Side chains at the interface of a minibinder and methylglyoxal synthase

The target is methylglyoxal synthase from an FCB group bacterium: MNRVIRKIGLVAHDGMKQDLIEWAVWNSERLMGHKFFCTGTTGKLVQEALKRKHPDVDWDITILKSGPLGGDQQMGSRIVEGEVDYCFFFTDSMTLQPHDTDIKALTRLAGVENIVFCCNRSTADHVISSPLFLDPEYKAIKKDYSFYTERLKDQDLVSKAVERNRAKRNKKRSGPRND

The starting minibinder is: QLKYNLSRRMIYYLMMLKDILNSRPDVTEEDIDELLEQVIEEYIKRGYSSNDPISIEEFFELFEAVLKQ

Backbone model:
């Protein structure tokens, strides 16, 4: 039997960090053996708690920047590139969030890529308990965008446009009298 | 306020484009931000609205038009 390795994003607003940590510790046996991408302080706290409960387990946790420092954008990149299949983002709907637009953008990426995306603990409980979570035959249905994404990585027109923009930028910084 | 003219699909495609361009060693964040601004300007110039979501094919055509300016 092939063991499935899920690629899991963990994110929490400040007021929900403890809930996410408690959820991860409670579900630690089902989370064991997967790859994790966690933003900021949440990642360090989750790692410490999981190591305390399971000191013999080698947890594969990558700590991204905090949300305010670009961690949501780093998470979005991994979703687009297929490096995150499950995202547990414990949101605090009762508190004004300084990065609310970043959360909406991440939610849209998760929807287009059709990854498993959870915004609260109750949904996360259902997802982690699902027989699909550990089923190696389960694959989320994705629309295939690889034709477009692979083309952009090497396209020569990008280099030419960048060079043109750099030339314009240098002219503006020099000013007309600096001729 | 001008930000309200972008469709949800357009926002997704811009984030996707940013992430792909960041994988290139030959471009900086400043280069990418300038390209994204040009893409947004072309999107607005063509009269797209939030109620008329851009297709991925249309997005690539829009980006190619920016690259060829």
């Amino acid at each position: 039997m092939n063991r499935v390795i899920r690629k899991i994003g963990l994110v929490a607003h400040d007021g929900m960090k403890q809930d996410l940590i408690e959820w991860a510790v409670w579900n630690s046996e089902r989370l064991m053996g997967h790859k994790f991408f966690c933003t900021g302080t949440t990642g360090k706290l989750v790692q410490e708690a999981l190591k305390r409960k399971h000191p013999d387990v080698d947890w594969d946790i990558t700590i991204l920047k905090s949300g305010p420092l670009g961690g949501d954008q780093q998470m979005g990149s991994r979703i687009v590139e297929g490096e995150v299949d499950y995202c547990f983002f414990f949101t605090d709907s009762m508190t004004l969030q300084p990065h609310d637009t970043d959360i909406k953008a991440l939610t849209r990426l998760a929807g287009v890529e059709n990854i498993v995306f959870c915004c609260n603990r109750s949904t996360a409980d259902h997802v982690i308990s699902s027989p699909l979570f550990l089923d190696p035959e389960y694959k989320a249905i994705k629309k295939d965008y690889s034709f477009y994404t692979e083309r952009l990585k090497d396209q020569d027109l990008v280099s030419k446009a960048v060079e043109r923009n750099r030339a314009k930028r240098n002219k503006k910084r020099s000013g007309p009298r600096n001729d | 306020q001008l930000k309200y003219n972008l469709s949800r699909r357009m926002i997704y495609y811009l984030m996707m484009l940013k992430d792909i361009l960041n994988s290139r060693p030959d471009v900086t964040e400043e280069d990418i931000d300038e390209l994204l601004e040009q893409v947004i300007e072309e999107y607005i110039k063509r009269g797209y609205s939030s109620n008329d979501p851009i297709s991925i094919e249309e997005f690539f055509e829009l980006f190619e038009a920016v690259l060829k300016q």

The binder has three helices and 69 residues, and every residue numbered higher belongs to the target. The starting site centres on a nonpolar patch of target Tyr148, Leu152, Leu157 and Val158, covered by binder helices 1 and 3. Nearby, target Arg166, Arg169 and Arg173 meet the acidic side chains of helix 2.

All structures here, and the effects of all substitutions, are inferred from computation rather than measured. Each variant is built on and compared with the best design so far, called the reference.

In Leu17Ser/Asp26Ala/Leu67Glu, the original Leu17 rests against target Leu152, loop residue Asp26 hydrogen-bonds to Ser159, and Leu67 in helix 3 covers Leu157, Val158 and Ala161. The binder is predicted to be far looser than the reference. It cannot be placed reliably, plausibly because polar side chains replace leucines facing a nonpolar surface.

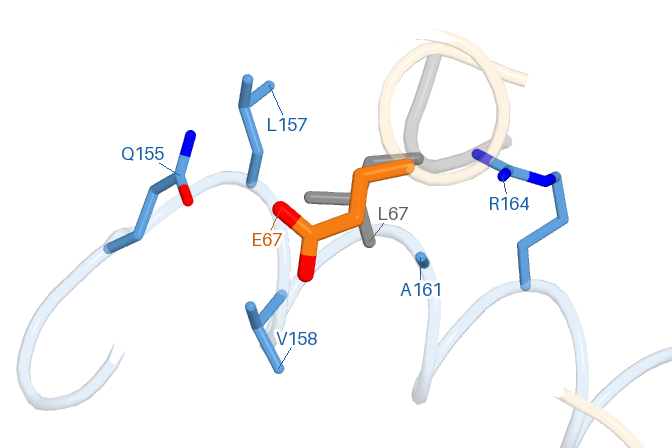
Leu67Glu is laid onto the earlier pose, with the old side chain gray, the new one orange, and target residues including Leu157, Val158 and Ala161 blue. In every panel, a dashed line is a polar contact in that particular model; the description keeps to bonds found in a majority of the models.

Lys3Tyr/Ile11Thr/Pro25Phe changes three residues with no lasting target contact. Under this variant, interaction is predicted to be favoured, and it becomes the reference. The binder shifts, Tyr12 leaves target Val112, and loop residue Phe25 reaches Lys153 and Val158. The ring may extend the nonpolar interface, although its effect is not isolated.

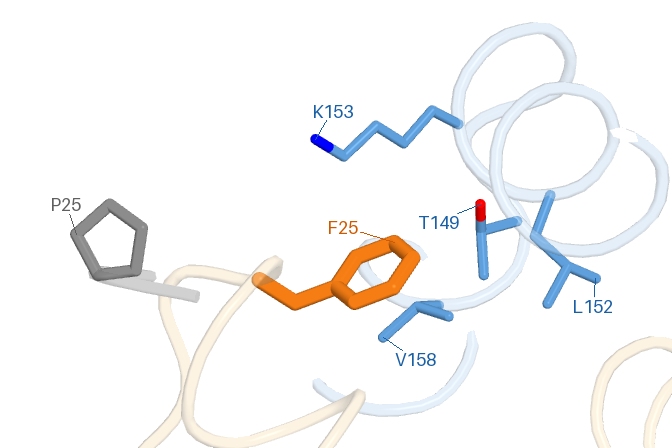
Pro25Phe is shown by target Lys153 and Val158, with the old binder laid onto the new pose.

In Arg8Asn/Tyr12Val/Asp31Gln, only Asp31 of helix 2 starts with steady contacts, touching target Val162 and forming salt bridges with Arg166 and Arg169. Modelled in complex, the variant seems a weaker binder. Asn8 finds target Leu132 and Val12 finds Tyr138 and Ile141, but neutral Gln31 keeps only Val162, and binder Glu30 loses Arg169. The lost charge pairing probably outweighs the gains.

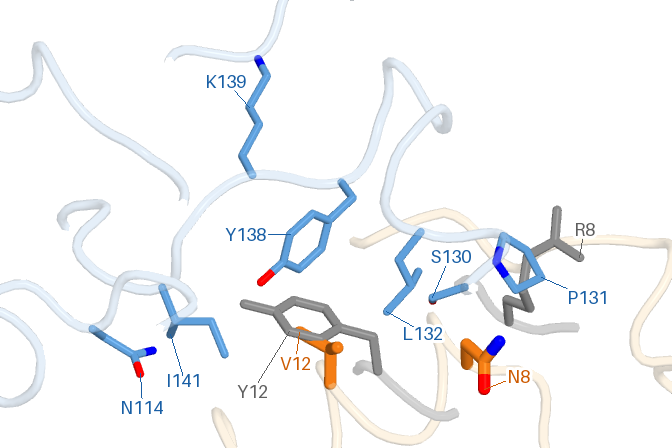
Tyr12Val and Arg8Asn appear with target Leu132, Tyr138 and Ile141.

Arg9His/Tyr13Met/Asp31Met replaces the same aspartate and two helix 1 residues that lack steady partners. The prediction flags it as probably much looser than the reference. No dependable pose emerges, perhaps because methionine cannot pair with the target's arginines.

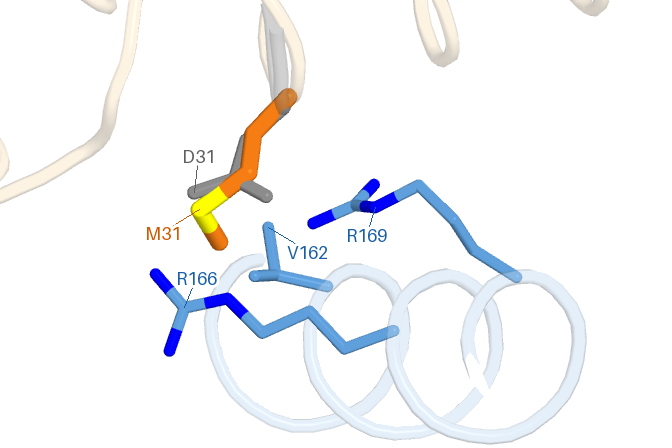
Asp31Met is overlaid on the earlier pose beside target Val162, Arg166 and Arg169.

Arg8Tyr/Tyr12Met/Ile56Trp alters positions in helices 1 and 3 that have no steady contact in the reference. Following these substitutions, the complex is predicted to be less stable. Tyr8 meets target Pro131 and Leu132, Met12 meets Leu132 and Tyr138, and Trp56 hydrogen-bonds to Tyr148. Binder Glu64 leaves Leu157, but the contacts, mostly gains, do not explain the decline.

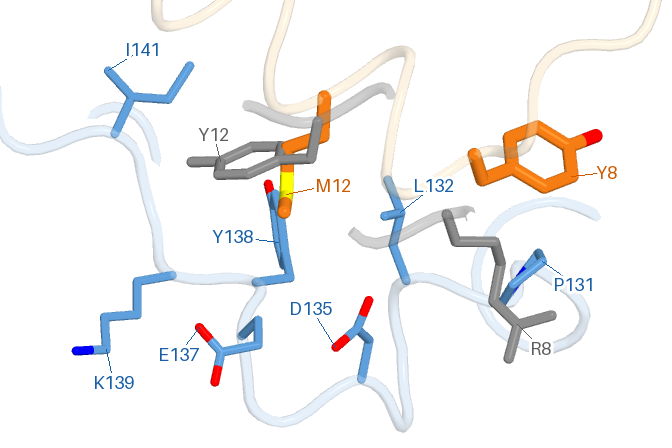
Tyr12Met and Arg8Tyr appear with target Pro131, Leu132 and Tyr138.

In Thr28Ile/Asp31Glu/Glu34Arg, the original Thr28 grazes target Arg166, Asp31 pairs with Arg166 and Arg169, and Glu34 pairs with Arg169. The computed outcome is likely far looser binding. The pose is uncertain, but Arg34 would bring like charges together, and the longer Glu31 may fit poorly.

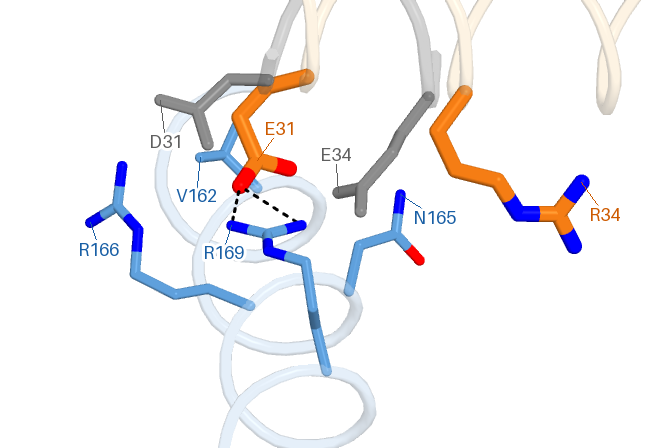
Asp31Glu and Glu34Arg are shown with target Asn165, Arg166 and Arg169.

Asp31Trp/Glu57Val replaces the arginine-paired aspartate and a helix 3 glutamate that brushes target Tyr148. Interaction is expected to be strongly disfavoured. The binder finds no convincing position, which would fit a bulky, uncharged ring replacing a small acid beside the arginines.

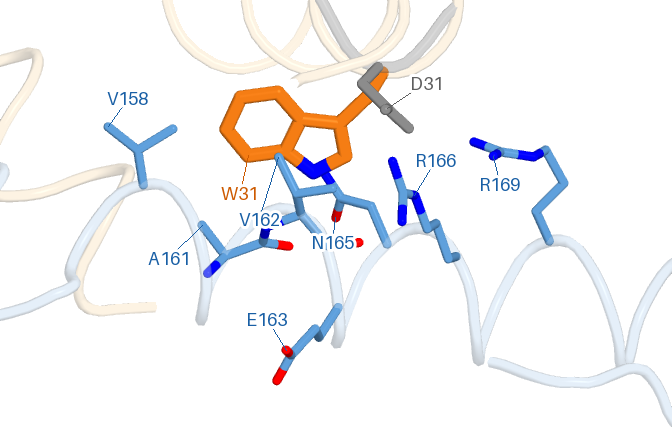
Asp31Trp is overlaid on the earlier pose near target Val162, Arg166 and Arg169.

Arg8Met/Asp31Tyr/Lys68Gln changes the unengaged Arg8, the salt-bridging Asp31, and Lys68, which lies against target Leu157 near the like charge of Arg151. As modelled, this seems a much weaker binder. Its placement is unresolved, and any repulsion relieved at position 68 apparently fails to offset losing the aspartate.

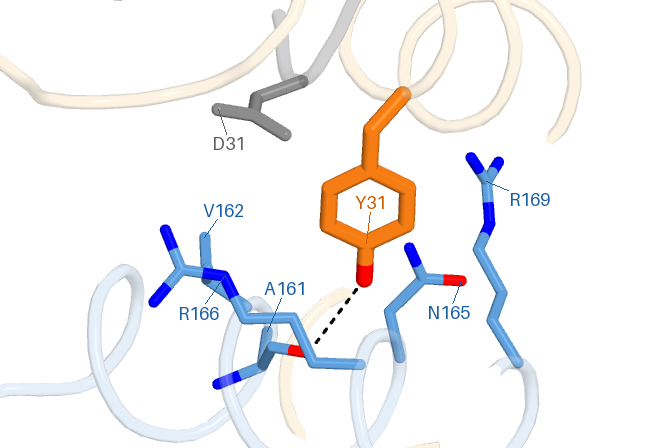
Asp31Tyr appears with target Val162, Arg166 and Arg169.

In Phe25Thr/Phe63Trp/Leu67Lys, the outgoing Phe25 touches target Lys153 and Val158, Phe63 touches Leu152, and Leu67 covers Leu157, Val158 and Ala161. The prediction marks it as probably looser than the reference. There is no reliable pose, but a smaller residue at 25 and a charge at 67 would both suit the nonpolar patch poorly.

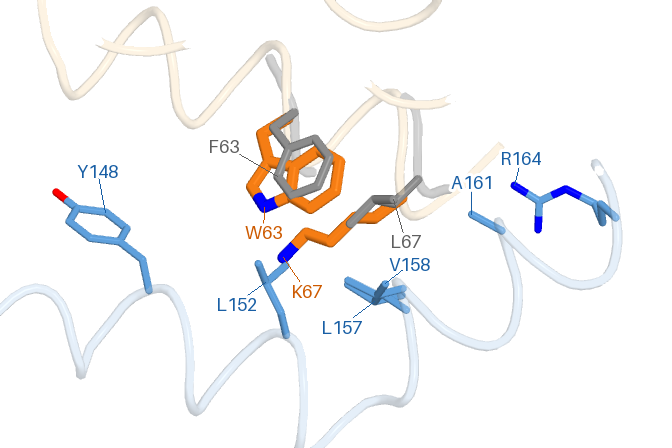
Leu67Lys and Phe63Trp are overlaid on the earlier pose by target Leu152, Leu157 and Val158.

Arg9Lys/Met16Asn lies in helix 1, where Arg9 has no steady partner and Met16 leans on target Tyr145. After these changes, the modelled complex is less stable. Asn16 touches Lys143, Tyr145 and Tyr148 in a shifted pose, while binder Leu21 loses Val158, and Arg24 and Phe25 lose Lys153. The rearrangement may cost more than it returns.

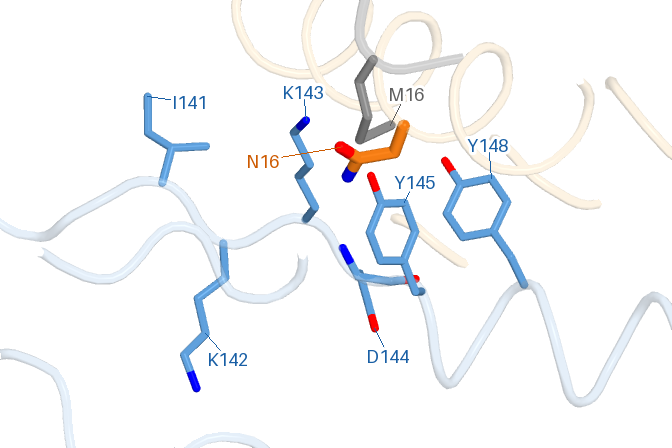
Met16Asn is shown with target Lys143, Tyr145 and Tyr148.

Tyr12Leu/Glu64Phe replaces an unengaged tyrosine and a helix 3 glutamate that pairs with target Arg151 and touches Leu157. The binder is predicted to be looser than the reference. The pose moves, leaving Leu12 just brushing Ala105 and Leu109, and Phe64 against Tyr148, Arg151, Leu152 and Leu157. This packing seemingly cannot repay the lost salt bridge and the separation of binder Leu67 from Ala161.

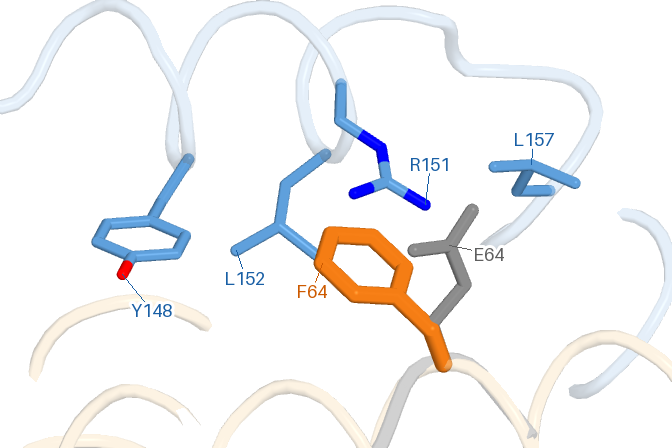
Glu64Phe appears by target Tyr148, Arg151, Leu152 and Leu157, with the old binder overlaid on the new pose.

In Glu30Met/Phe60Leu, the original Glu30 of helix 2 bridges target Arg169 and Arg173, and Phe60 of helix 3 rests on Tyr148. Under this variant, interaction is predicted to be heavily disfavoured. No trustworthy pose results, and the missing charge, the missing ring or both could be responsible.

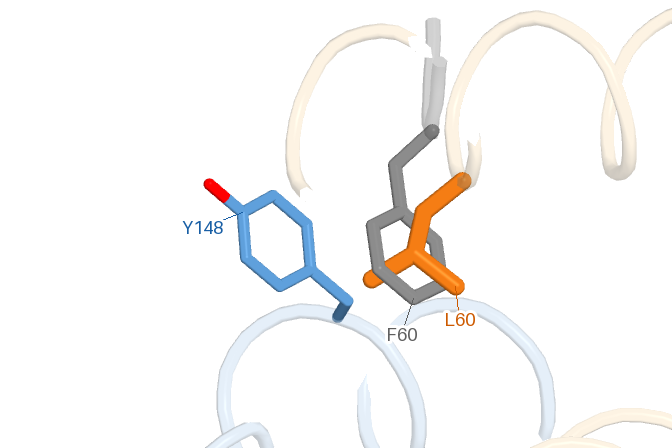
Phe60Leu is laid onto the earlier pose beside target Tyr148.

Arg9Asp/Gln38Asn reverses a helix 1 charge with no steady partner and shortens a helix 2 amide that hydrogen-bonds to target Asn165. Modelled in complex, it seems a far stronger binder and becomes the reference. Asn38 keeps the hydrogen bond, while Asp9 touches target Ala105 and pairs with Arg108. The binder shifts, giving up some helix 3 packing as Arg8 engages target Gln73 and Asp102. Complementary charges plausibly seat helix 1 here, though neither substitution is tested alone.

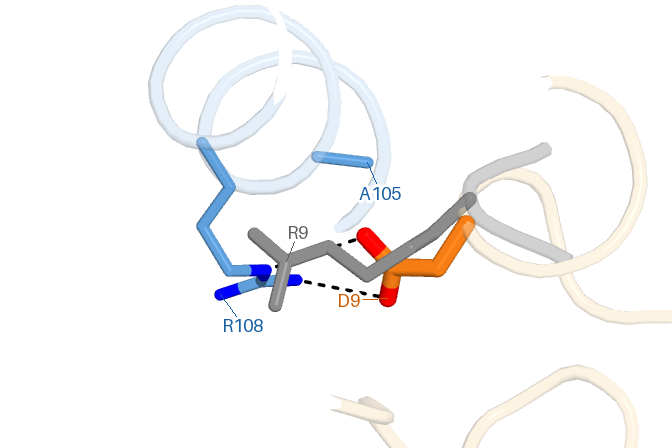
Arg9Asp appears by target Ala105 and Arg108, with the old binder overlaid on the new pose.

In Asp19Gly/Glu34Asp, the outgoing Asp19 skims target Val80, while Glu34 touches Asn165 and pairs with Arg169. The prediction flags it as probably much looser than the reference. Asp34 keeps the salt bridge, but the pose shifts, with binder Arg8 losing Gln73 and Asp9 losing Ala105. Glycine favours flexibility and may unsettle helix 1.

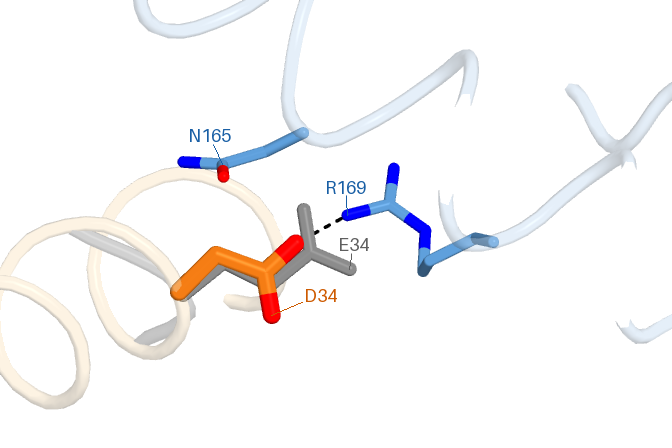
Glu34Asp appears by target Asn165 and Arg169, with the old binder overlaid on the new pose.

Arg8Glu/Glu57Asp/Phe60Trp replaces the arginine held by target Gln73 and Asp102, an unengaged glutamate, and the ring against Tyr145 and Tyr148. Following these substitutions, the complex is expected to be far less stable. Asp57 hydrogen-bonds to Tyr148 and Trp60 touches Tyr148 and Leu152, but Glu8 has no steady partner and neighbouring helix 1 contacts lapse. Repulsion from target Asp102 is a likely contributor.

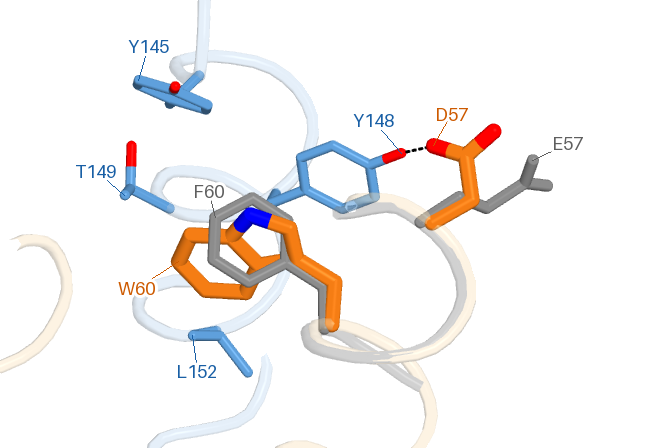
Phe60Trp and Glu57Asp appear by target Tyr148 and Leu152, with the old binder overlaid on the new pose.

In Asn22Arg/Glu34Asp/Glu61Asp, only Glu34 starts with steady contacts, to target Asn165 and Arg169. The binder is predicted to be tighter and becomes the reference. Asp34 retains both partners, Arg22 and Asp61 find none, and elsewhere binder Thr11 reaches Gln73 and Arg24 hydrogen-bonds to Thr149. The substituted residues' own contacts do not explain the gain. Since Glu34Asp is tolerated here, Asp19Gly is the likelier cause of the earlier decline.

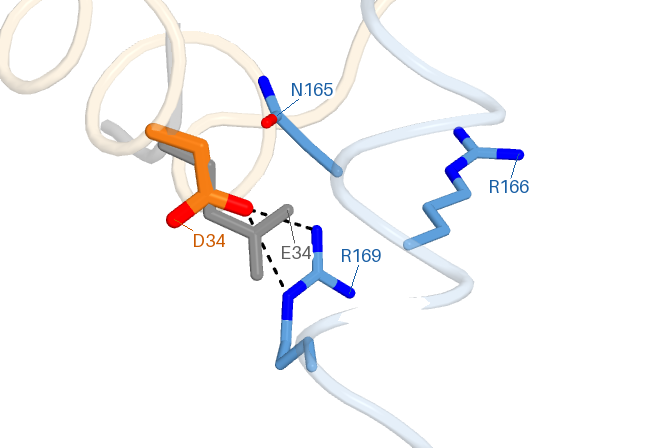
Glu34Asp is shown with target Asn165, Arg166 and Arg169.

Arg8Ala/Phe25Leu/Phe63Ala changes Arg8, now paired with target Asp72 and Asp102, and Phe25, which covers Thr149, Leu152, Lys153 and Val158, along with Phe63, which only skirts the nonpolar patch. Interaction is predicted to be strongly disfavoured. In a shifted pose, Ala8 grazes Ala105, Ala63 grazes Leu152, and Leu25 has no steady contact. The smaller side chains probably cannot anchor the two ends of helix 1.

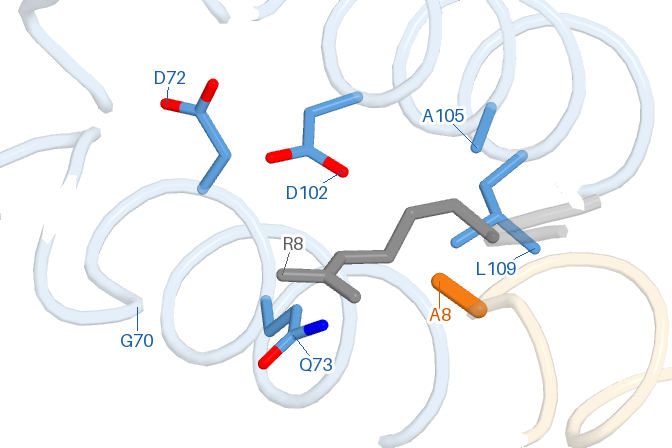
Arg8Ala is shown with target Asp72, Gln73, Asp102 and Ala105.

Arg8Glu/Tyr12Met/Phe60Trp replaces that same arginine, the ring against target Tyr145 and Tyr148, and Tyr12, which now hydrogen-bonds to the Asp72 backbone and nestles among Gln73, Gly76, Ala105, Leu106 and Leu109. As modelled, it seems a much weaker binder. The pose moves, Glu8 is unpartnered, Met12 touches Arg108, and Trp60 meets Tyr148 and Leu152. An acid facing target aspartates probably helps dislodge helix 1, although Arg8Glu is never separated from Phe60Trp.

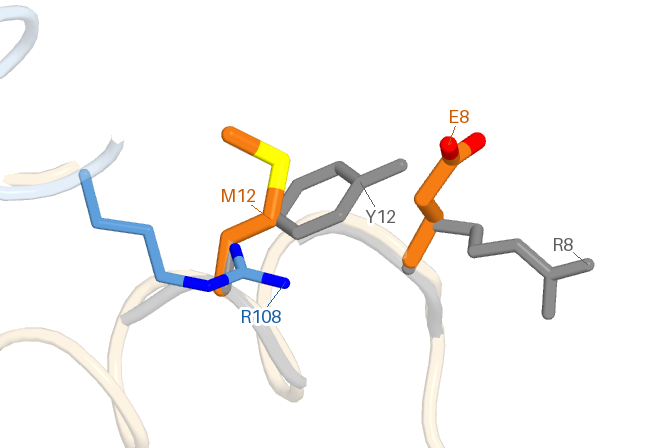
Tyr12Met and Arg8Glu appear with target Arg108, with the old binder overlaid on the new pose.

The best design, predicted to bind far better than the start, combines Lys3Tyr/Ile11Thr/Pro25Phe, Arg9Asp/Gln38Asn and Asn22Arg/Glu34Asp/Glu61Asp: QLYYNLSRDMTYYLMMLKDILRSRFDVTEEDIDDLLENVIEEYIKRGYSSNDPISIEEFFDLFEAVLKQ

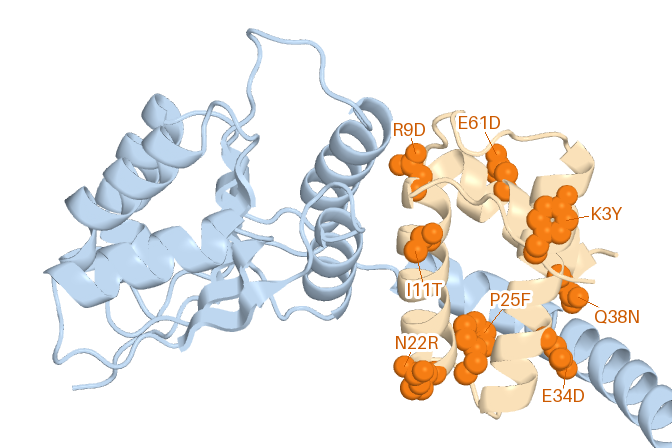
The final complex has the target in pale blue and the binder in pale orange, with side chains that differ from the start as orange spheres.

Because substitutions come in groups, each position's role remains an inference. On helix 1, the predictions favour matched charges, with arginine at 8 for target Asp72 and Asp102 and aspartate at 9 for Arg108. Tyrosine at 12 adds packing and a hydrogen bond, and methionine at 16 covers Val80, Val112 and Tyr145. On helix 2, they favour acids at 30, 31 and 34 facing target Arg166, Arg169 and Arg173, particularly aspartate at 31, since every variant replacing it fares worse.

Over the target's nonpolar patch, the predictions favour phenylalanine at 25 and 60 and leucine at 67, with glutamate at 64 pairing with Arg151 at the edge. They argue against placing like charges together, putting polar side chains on that patch, introducing glycine into helix 1, or trading a salt bridge for extra nonpolar bulk.